Notes on a Nanobody Against a Bacterial Iron-Sulfur Cluster Carrier Protein

The surface covered here is a largely greasy patch on the target, built from loops and the edges of helices. Proline, leucine, tryptophan and phenylalanine side chains supply most of it, with a few threonines and a glutamate adding polar spots. The target is a bacterial iron-sulfur cluster carrier protein, and the binder is a nanobody, a single antibody domain that makes contact through three loops (CDR1, CDR2 and CDR3) and part of its framework. No assay stands behind these notes: the structures and the effects on binding are all computed, none measured.

Target sequence: MASDNEANLLPTPDQIESALEGVLDPELGVNIVALGLIYGIEVSPEGIVQLRMTMTTPACPLRTYLARQIAMQLSRIGGITGLRIEWVWDPPWTPEKMRPTARQQLGFPA
Starting binder sequence: QVQLVESGGGLVQPRGSLRLSCAASGFTVSDAIMSWYRQAPGKEREMVSTINSAGSPINYSDSVKGRFTISRDNAKNTVYLHMNSLKPEDTAVYYCNALYRRKVPWGQGTQVTVSS

Computed backbone of the complex, before any changes:
Amino acid sequence: MASDNEANLLPTPDQIESALEGVLDPELGVNIVALGLIYGIEVSPEGIVQLRMTMTTPACPLRTYLARQIAMQLSRIGGITGLRIEWVWDPPWTPEKMRPTARQQLGFPA
Amino acid sequence: QVQLVESGGGLVQPRGSLRLSCAASGFTVSDAIMSWYRQAPGKEREMVSTINSAGSPINYSDSVKGRFTISRDNAKNTVYLHMNSLKPEDTAVYYCNALYRRKVPWGQGTQVTVSS
Repeated sequence: MASDNEANLLPTPDQIESALEGVLDPELGVNIVALGLIYGIEVSPEGIVQLRMTMTTPACPLRTYLARQIAMQLSRIGGITGLRIEWVWDPPWTPEKMRPTARQQLGFPA
Repeated sequence: QVQLVESGGGLVQPRGSLRLSCAASGFTVSDAIMSWYRQAPGKEREMVSTINSAGSPINYSDSVKGRFTISRDNAKNTVYLHMNSLKPEDTAVYYCNALYRRKVPWGQGTQVTVSS
């Protein structure tokens, strides 16, 4: 009997988040996780990654660029069979969503 | 060169009103995310309000909700903070900043003092 040792190699949301740190917002030059652009990460049993995310400005023309960069970073992770990005604008992104490292990189006071 | 200059601060009685202005030069305010911050003596600088590049107010701190309004005048390249129902707790230096591409310019601040 063929072994059931096809270990579930599905990535965790944390592994997805870590890979997304390789994706920079092209206008601010800060990674999209540190900017607080990721609102949710889910991985289906079939290996489809569902991202809920936003941008710093709702009318930004760079959605296709970011989607391509995200797909490229996630392609390095085994077990992914698809990517779905839901672009969300509510709640709107604010500078308060940035992690401390992004705030320091952009010159905000402590 | 990118510059922000705040004005309109002063001494005001409790329950009074002020309008702060933040005049921008070297960039267009509608290309940036503009924010007001404040810093009271001995405290950390805190967010007050933010307006996005599309002109929508997108954040107010809980302490100012319902009393302060952020707005923008593109023709004057200026952002405003309309402050109503002022309290002694609102006494602080108010700073304007912009998130503009890879630059985060700050103004020098304007003092607001609400008498107790």

Numbering simply counts along each chain, not by an antibody scheme. In the starting model, the binder's I33 (CDR1) packs on the target's T56 and W93. From CDR2, S53 hydrogen-bonds to T57 and I58 packs on P92 and T94. From CDR3, L99 sits among L28, W93, P95 and F108, while V104 covers L106 and F108. The framework residues Y37, R45 and W106 lie against F108 and P109. Each mutant below is built on the incumbent, the best design so far, and replaces it only if its predicted binding is better.

The first mutant carries S53A/I58L/N97G. S53 hydrogen-bonds to the target's T57, I58 packs on P92 and T94, and N97 in CDR3 grazes F108. Were the binder to take on S53A/I58L/N97G, the predicted result would be a loss of binding. The model does not place the new side chains reliably. Alanine cannot make a side-chain hydrogen bond, which may be part of the cost, but the three edits are not separated. The starting design stays the incumbent.

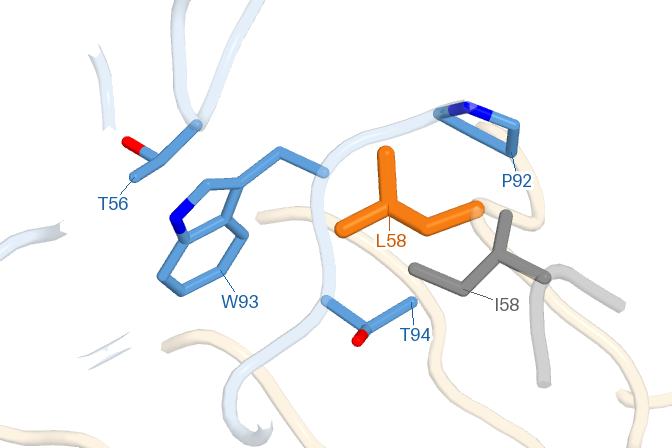
Close-up of I58L near the target's T56, P92, W93 and T94, with the old side chain gray, the new one orange and the target's residues blue. Dashes in these pictures mark polar contacts in a single prediction; the text follows the consensus of the predictions, so the two can differ.

The next mutant is D31N/K103P. Neither D31 in CDR1 nor K103 in CDR3 has a steady contact with the target. Bottom line on D31N/K103P: improved binding, as predicted. P103 now packs on the target's L106, N52 packs on T57, and the backbone of S53 adds a hydrogen bond to T57. L99 gains M98 but leaves W93, and I58 lets go of P92 and T94. Trading a charged lysine for a greasy proline plausibly suits L106; N31 still touches nothing, so its share is unknown. Both edits are carried forward.

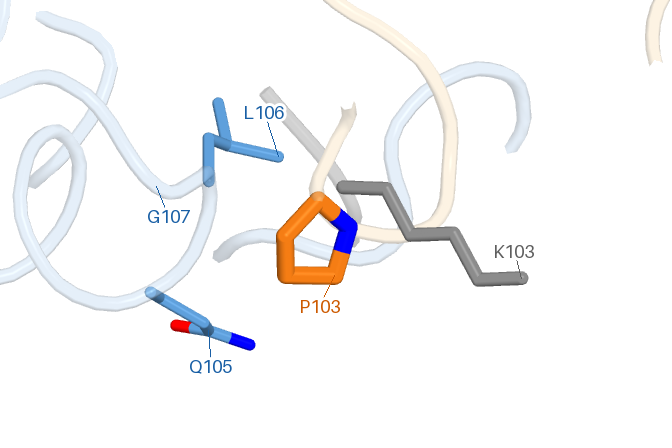
Close-up of K103P near the target's Q105, L106 and G107, with the old binder laid onto the new pose.

Now take N59S/L99W. N59 in CDR2 packs on the target's T94, and L99 packs on P95, M98 and L106. The model says N59S/L99W greatly weakens the interface with the target. It gives no trustworthy position for either new side chain. Tryptophan is much bulkier than leucine and may not fit the same space, though N59S could also contribute. The incumbent is unchanged.

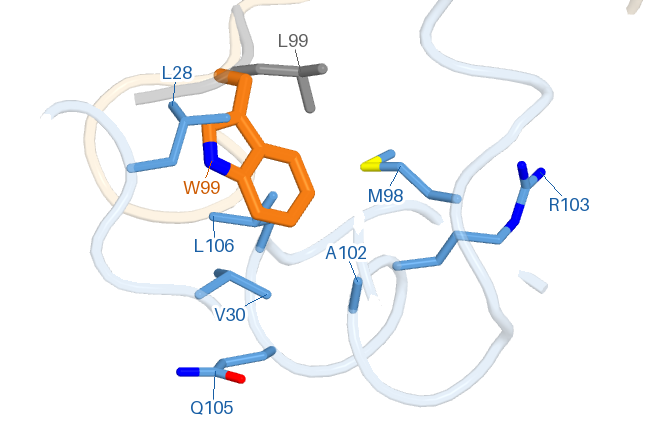
Close-up of L99W, laid onto the earlier design's pose, near the target's L28, V30, M98, A102, R103, Q105 and L106.

Consider S53N/R101K. S53 hydrogen-bonds to the target's T57 through both its side chain and its backbone, and R101 in CDR3 packs on L28. Once S53N/R101K is made, the interaction with the target is predicted to be undermined. The new contacts are not resolved with any confidence. Both edits keep the general character of the old residue, polar at 53 and positive at 101, so size or shape may matter here. The incumbent stays.

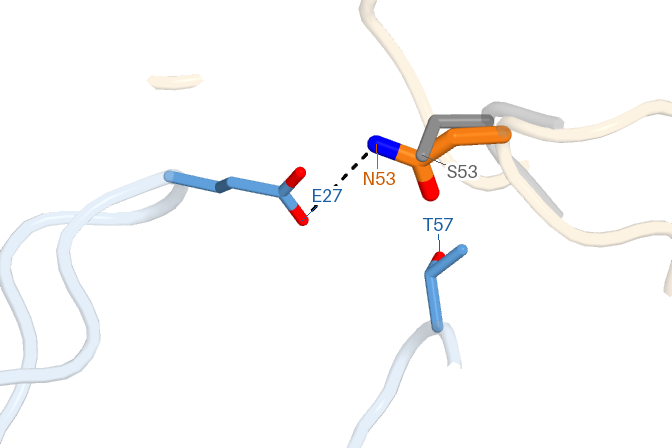
Close-up of S53N near the target's E27 and T57.

This mutant, N97L/L99V/R101Q, changes three CDR3 positions. N97 grazes the target's F108, L99 packs on P95, M98 and L106, and R101 packs on L28. Binding with N97L/L99V/R101Q is predicted to worsen badly. The modelled positions are too uncertain to read. Valine is shorter than leucine and likely fills less of the greasy surface, but the blame cannot be divided among the three. None is kept.

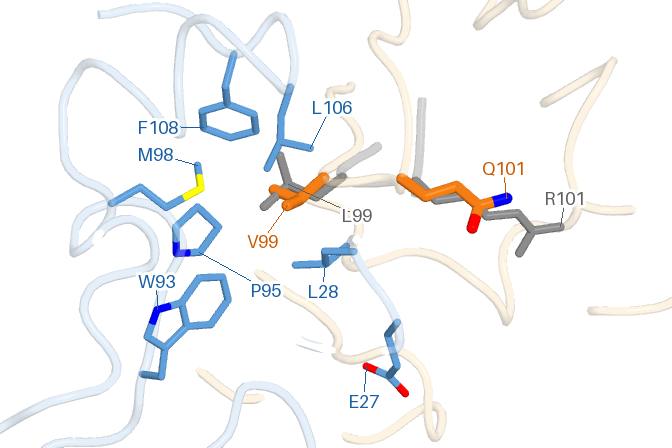
Close-up of L99V and R101Q near the target's E27, L28, W93, P95, M98, L106 and F108.

Next comes a single edit, S53T, at the CDR2 serine whose side chain and backbone both hydrogen-bond to the target's T57. Were the binder to take on S53T, the predicted result would be a loss of binding. The threonine side chain hydrogen-bonds to both E27 and T57, while the backbone bond to T57 disappears. That is roughly an even trade on paper, so the contacts do not clearly explain the loss. Serine remains in the incumbent.

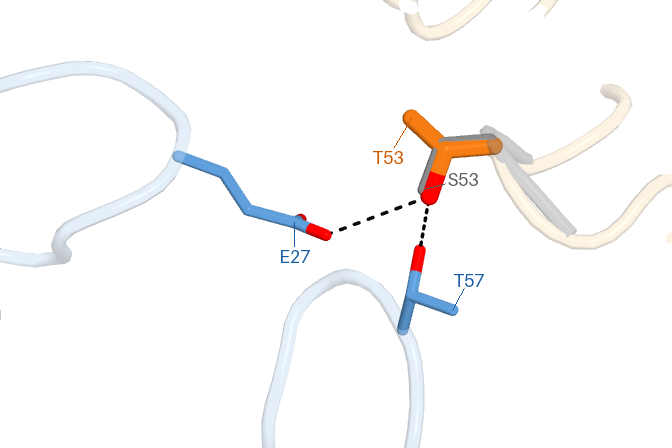
Close-up of S53T near the target's E27 and T57.

One edit in each CDR makes up S35N/T50G/Y100G. S35 (CDR1) brushes the target's P95, T50 (CDR2) packs on P95, and Y100 (CDR3) brushes L28 and L106. Bottom line on S35N/T50G/Y100G: much poorer predicted binding. No dependable contacts can be read for the new residues. Glycine has no side chain to pack with, so two of the edits probably strip away contact, but no single edit can be held responsible. The incumbent is kept.

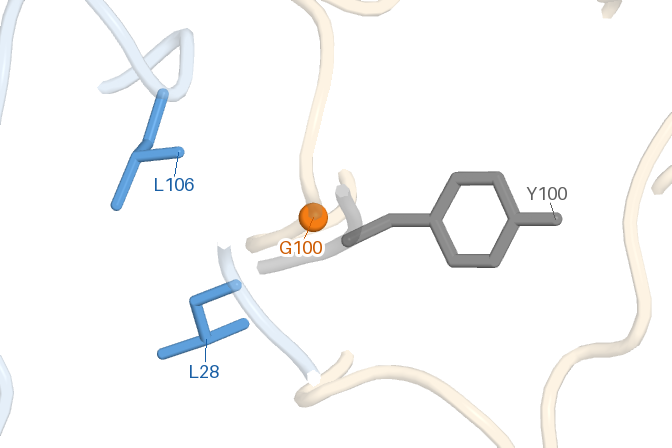
Close-up of Y100G near the target's L28 and L106.

The mutant N97L/L99W pairs two CDR3 edits. N97 grazes the target's F108, and L99 packs on P95, M98 and L106. The model says N97L/L99W severely weakens the interface with the target. Once more the new side chains have no reliable placement. The bulk of tryptophan is a reasonable suspect, as it was alongside N59S, but N97L is present too. Neither edit is carried forward.

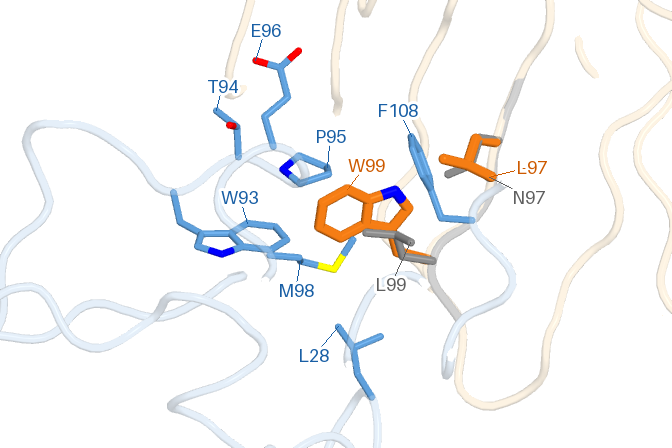
Close-up of L99W and N97L, laid onto the earlier design's pose, near the target's L28, W93, T94, P95, E96, M98 and F108.

In L99I/P103K, the second edit restores the starting lysine. L99 packs on the target's P95, M98 and L106, and P103 packs on L106. Once L99I/P103K is made, the interaction with the target is predicted to be undermined. The new contacts cannot be read with confidence. A charged lysine is likely a poor partner for L106, but isoleucine, as greasy as leucine yet differently branched, may also play a part. Leucine and proline stay.

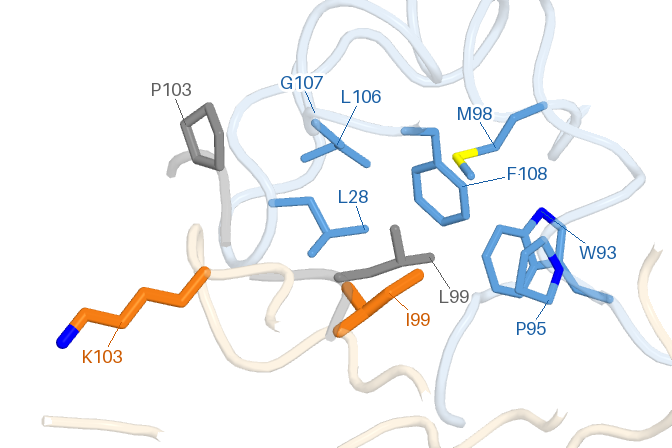
Close-up of L99I and P103K near the target's L28, W93, P95, M98, L106, G107 and F108.

Y100R is a single edit in CDR3, where Y100 only brushes the target's L28 and L106. Binding with Y100R is predicted to improve. R100 brushes the same two residues. The change appears next door, where the side chain of R101 gains a hydrogen bond to the backbone of P26. Against that, the backbone bond from S53 to T57 and the packing of W106 on F108 are lost. The new bond may help, but the contacts do not settle the matter. Y100R joins the incumbent.

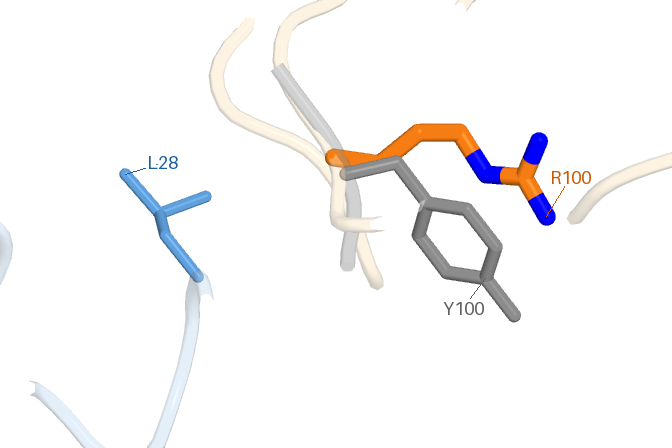
Close-up of Y100R near the target's L28.

Here the mutant is S53A/P103G. The side chain of S53 now hydrogen-bonds to the target's E27 and T57, and P103 packs on L106 and G107. Were the binder to take on S53A/P103G, the predicted result would be a loss of binding. A53 merely skims E27 and T57, and G103 has no steady contact, although V104 gains L106 and W106 regains F108. Both edits remove side-chain interactions, which probably costs more than the neighbors recover. The incumbent stands.

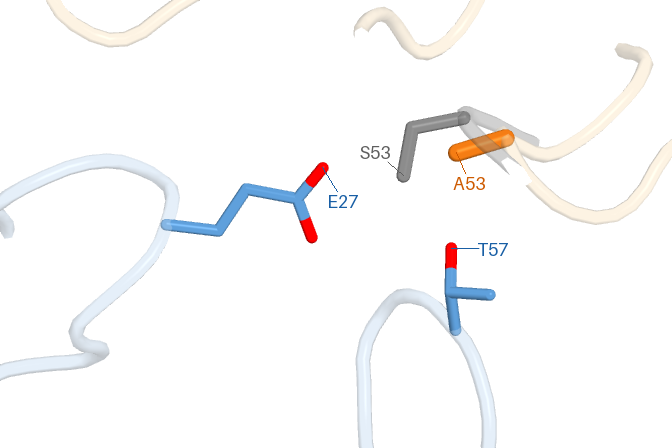
Close-up of S53A near the target's E27 and T57.

S35L stands alone, at a CDR1 serine that brushes the target's P95. Bottom line on S35L: predicted binding is about the same. L35 packs on P95 and F108, L99 reaches W93, and W106 packs on F108 and hydrogen-bonds through its side chain to the backbone of G107. In exchange, S53 loses its bond to E27, L99 leaves P95 and W106 leaves P109. Gains and losses may roughly cancel. The edit is not carried forward, so S35 remains.

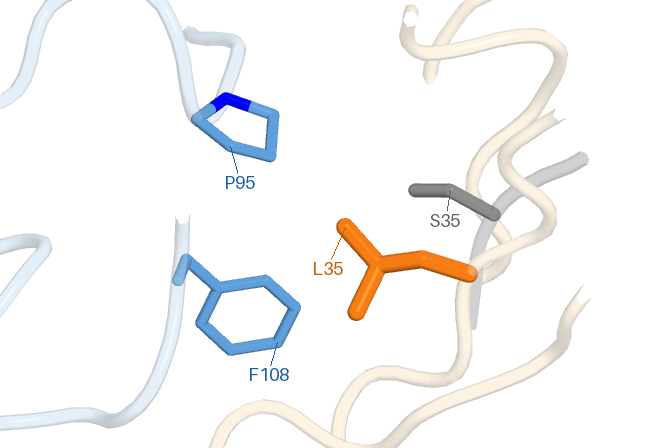
Close-up of S35L near the target's P95 and F108.

Look next at N52H/L99V/R100F. N52 in CDR2 packs on the target's T57, L99 packs on L28, P95, M98, L106 and F108, and R100 brushes L28 and L106. The model says N52H/L99V/R100F greatly weakens the interface with the target. The new side chains are not placed dependably. Valine's smaller size may leave part of L99's wide contact unfilled, but the other two edits cannot be excluded. The incumbent is unchanged.

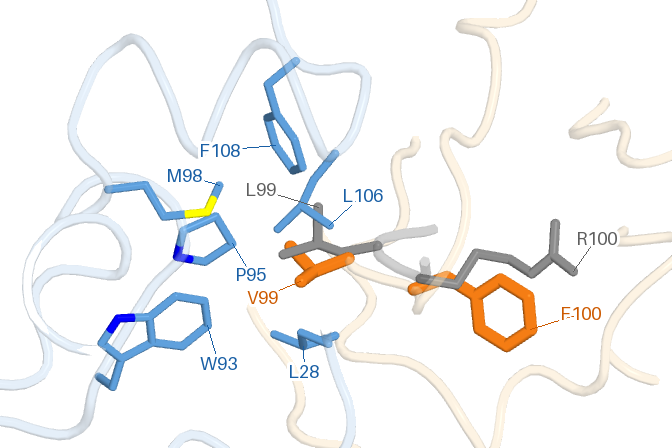
Close-up of L99V and R100F near the target's L28, W93, P95, M98, L106 and F108.

A54S/R100Y/P103R returns position 100 to its starting tyrosine. A54 in CDR2 skims the target's T57, R100 brushes L28 and L106, and P103 packs on L106 and G107. Once A54S/R100Y/P103R is made, the interaction with the target is predicted to be undermined. None of the three new residues keeps a steady contact. I58 regains P92 and T94, and L99 regains W93, but N52 leaves T57, S53 loses E27 and L99 leaves M98. The loss of proline's packing is one likely factor among three edits. None is kept.

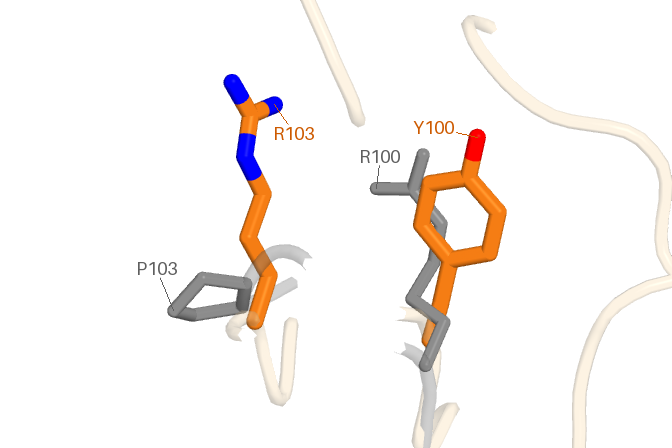
Close-up of P103R and R100Y, with the old binder laid onto the new pose and no target residue near enough to be drawn.

The single edit S53G acts on the CDR2 serine whose side chain hydrogen-bonds to the target's E27 and T57. Binding with S53G is predicted to worsen. G53 only skims T57. Glycine has no side chain, so both hydrogen bonds are gone, and that is the simplest reading of the loss. Serine stays in the incumbent.

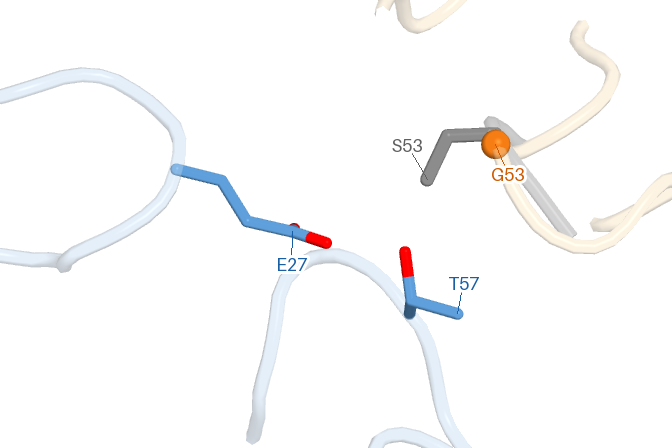
Close-up of S53G near the target's E27 and T57.

I33M/S35L/N52M spans CDR1 and CDR2. I33 packs on the target's E27, L28, T56 and W93, S35 brushes P95, and N52 packs on T57. Were the binder to take on I33M/S35L/N52M, the predicted result would be an improvement in binding. M33 keeps T56 and W93, L35 packs on P95 and F108, and M52 packs on T56 and P58. L99 gains T56 and W93, and N59 shifts from T94 to P92. S53 loses both side-chain hydrogen bonds. More greasy contact probably outweighs them. S35L alone made little difference, so the gain seems to need the other edits, alone or in combination. All three are carried forward.

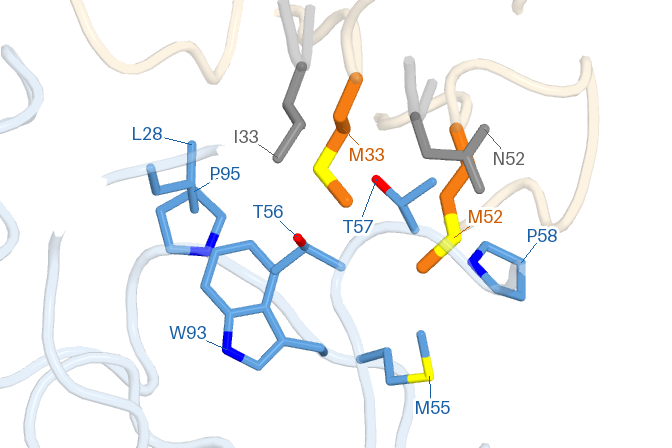
Close-up of I33M and N52M near the target's L28, M55, T56, T57, P58, W93 and P95.

M52N/R100Y/P103R restores the starting residues at 52 and 100. M52 packs on the target's T56 and P58, R100 brushes L28 and L106, and P103 packs on L106 and G107. Bottom line on M52N/R100Y/P103R: much poorer predicted binding. N52 has no steady contact and Y100 only brushes L28. R103 still packs on L106, and its side chain hydrogen-bonds to the backbone of Q105. M47 gains E96 and T50 gains P95, but N59 leaves P92 and R101 loses both P26 and L28. Small, polar asparagine likely cannot replace methionine's packing, though the edits are not separated. The incumbent holds its place.

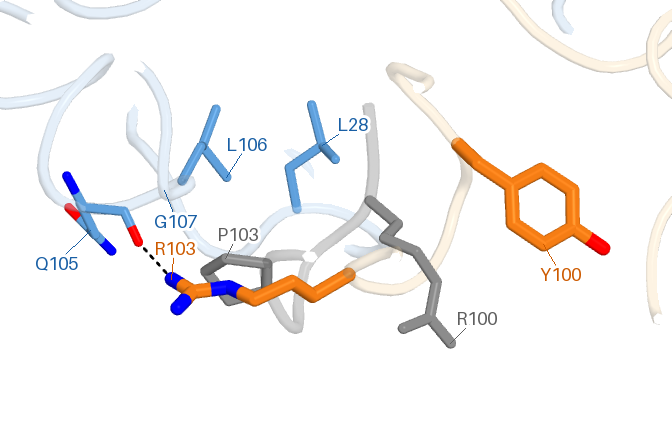
Close-up of P103R and R100Y near the target's L28, Q105, L106 and G107.

A32I/I58A changes a CDR1 and a CDR2 residue, neither of which has a steady contact with the target in the incumbent. The model says A32I/I58A strengthens the interface with the target. Yet I32 and A58 touch nothing steadily either, and the one listed change is a loss, M33 leaving T56. The contacts therefore do not explain the gain, and the two edits cannot be told apart. Both are carried forward.

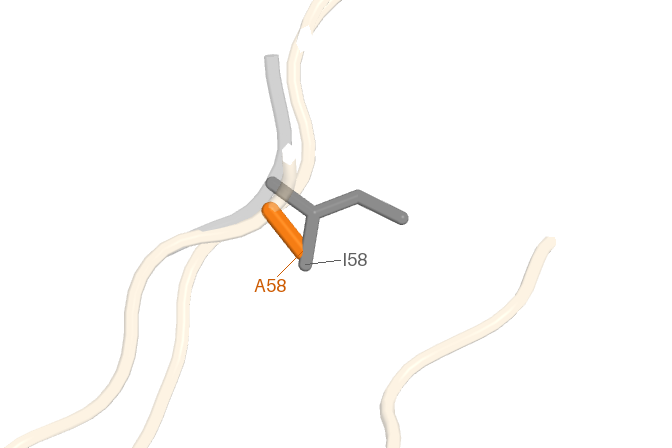
Close-up of I58A, with no target residue near enough to be drawn.

L35S restores the starting serine in CDR1, where L35 packs on the target's P95 and F108. Once L35S is made, the interaction with the target is predicted to be undermined. S35 only brushes F108. M33 gains P95 and F108, and M47 gains E96, but M52 leaves P58 and W106 loses both F108 and its bond to the backbone of G107. Serine is small and polar, so it probably covers this greasy spot poorly. Leucine stays.

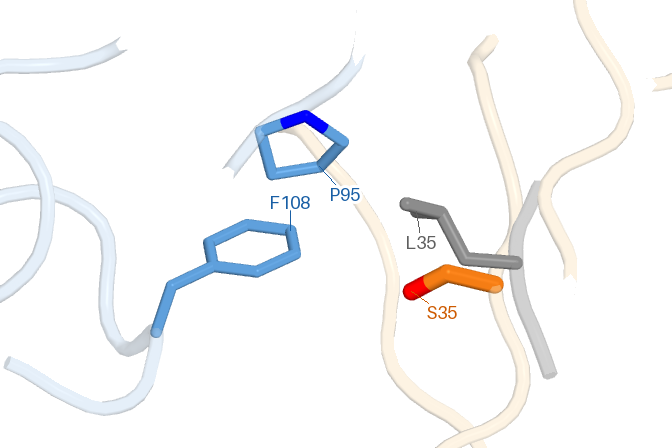
Close-up of L35S near the target's P95 and F108.

The overall best is therefore the incumbent carrying D31N, A32I, I33M, S35L, N52M, I58A, Y100R and K103P. Its binding is predicted to be far better than that of the starting design, and its interface is modelled with confidence.

Final binder sequence: QVQLVESGGGLVQPRGSLRLSCAASGFTVSNIMMLWYRQAPGKEREMVSTIMSAGSPANYSDSVKGRFTISRDNAKNTVYLHMNSLKPEDTAVYYCNALRRRPVPWGQGTQVTVSS

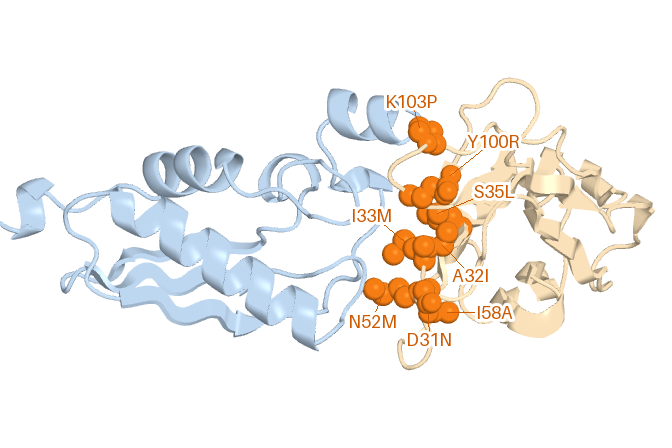
The whole final complex, with the target pale blue, the binder pale orange and the side chains that differ from the start shown as orange spheres.

What does this target want from a binder? The predictions favor greasy side chains over its greasy patch. At 35, leucine covers P95 and F108; it adds little in an earlier background, but removing it from the later one costs binding. Methionines at 33 and 52 reach W93 and the T56 and P58 area, and they arrive together, so their separate worth is open. At 99, leucine is the residue to keep: tryptophan, valine and isoleucine all appear only in losing mutants, though never alone. Proline at 103 suits L106, while lysine, arginine and glycine there all sit in losing combinations.

Positive charge has its place at the edge. Arginine at 100 is favored over tyrosine by a clean single edit, even though its contacts are slight. Arginine at 101 packs on L28 and bonds to the backbone of P26; lysine and glutamine fare poorly there, again in company. In the framework, Y37, R45 and W106 hold the F108 and P109 end and are never varied.

Serine at 53 calls for more care. Threonine and glycine each lose as single edits, but in backgrounds where serine hydrogen-bonds to the target. The final design has no such bond, so serine's value there is untested. The gain from A32I/I58A also remains unexplained. On these predictions, the things to avoid are glycine where a side chain makes contact, a change of size at 99, and lysine or arginine in place of proline at 103.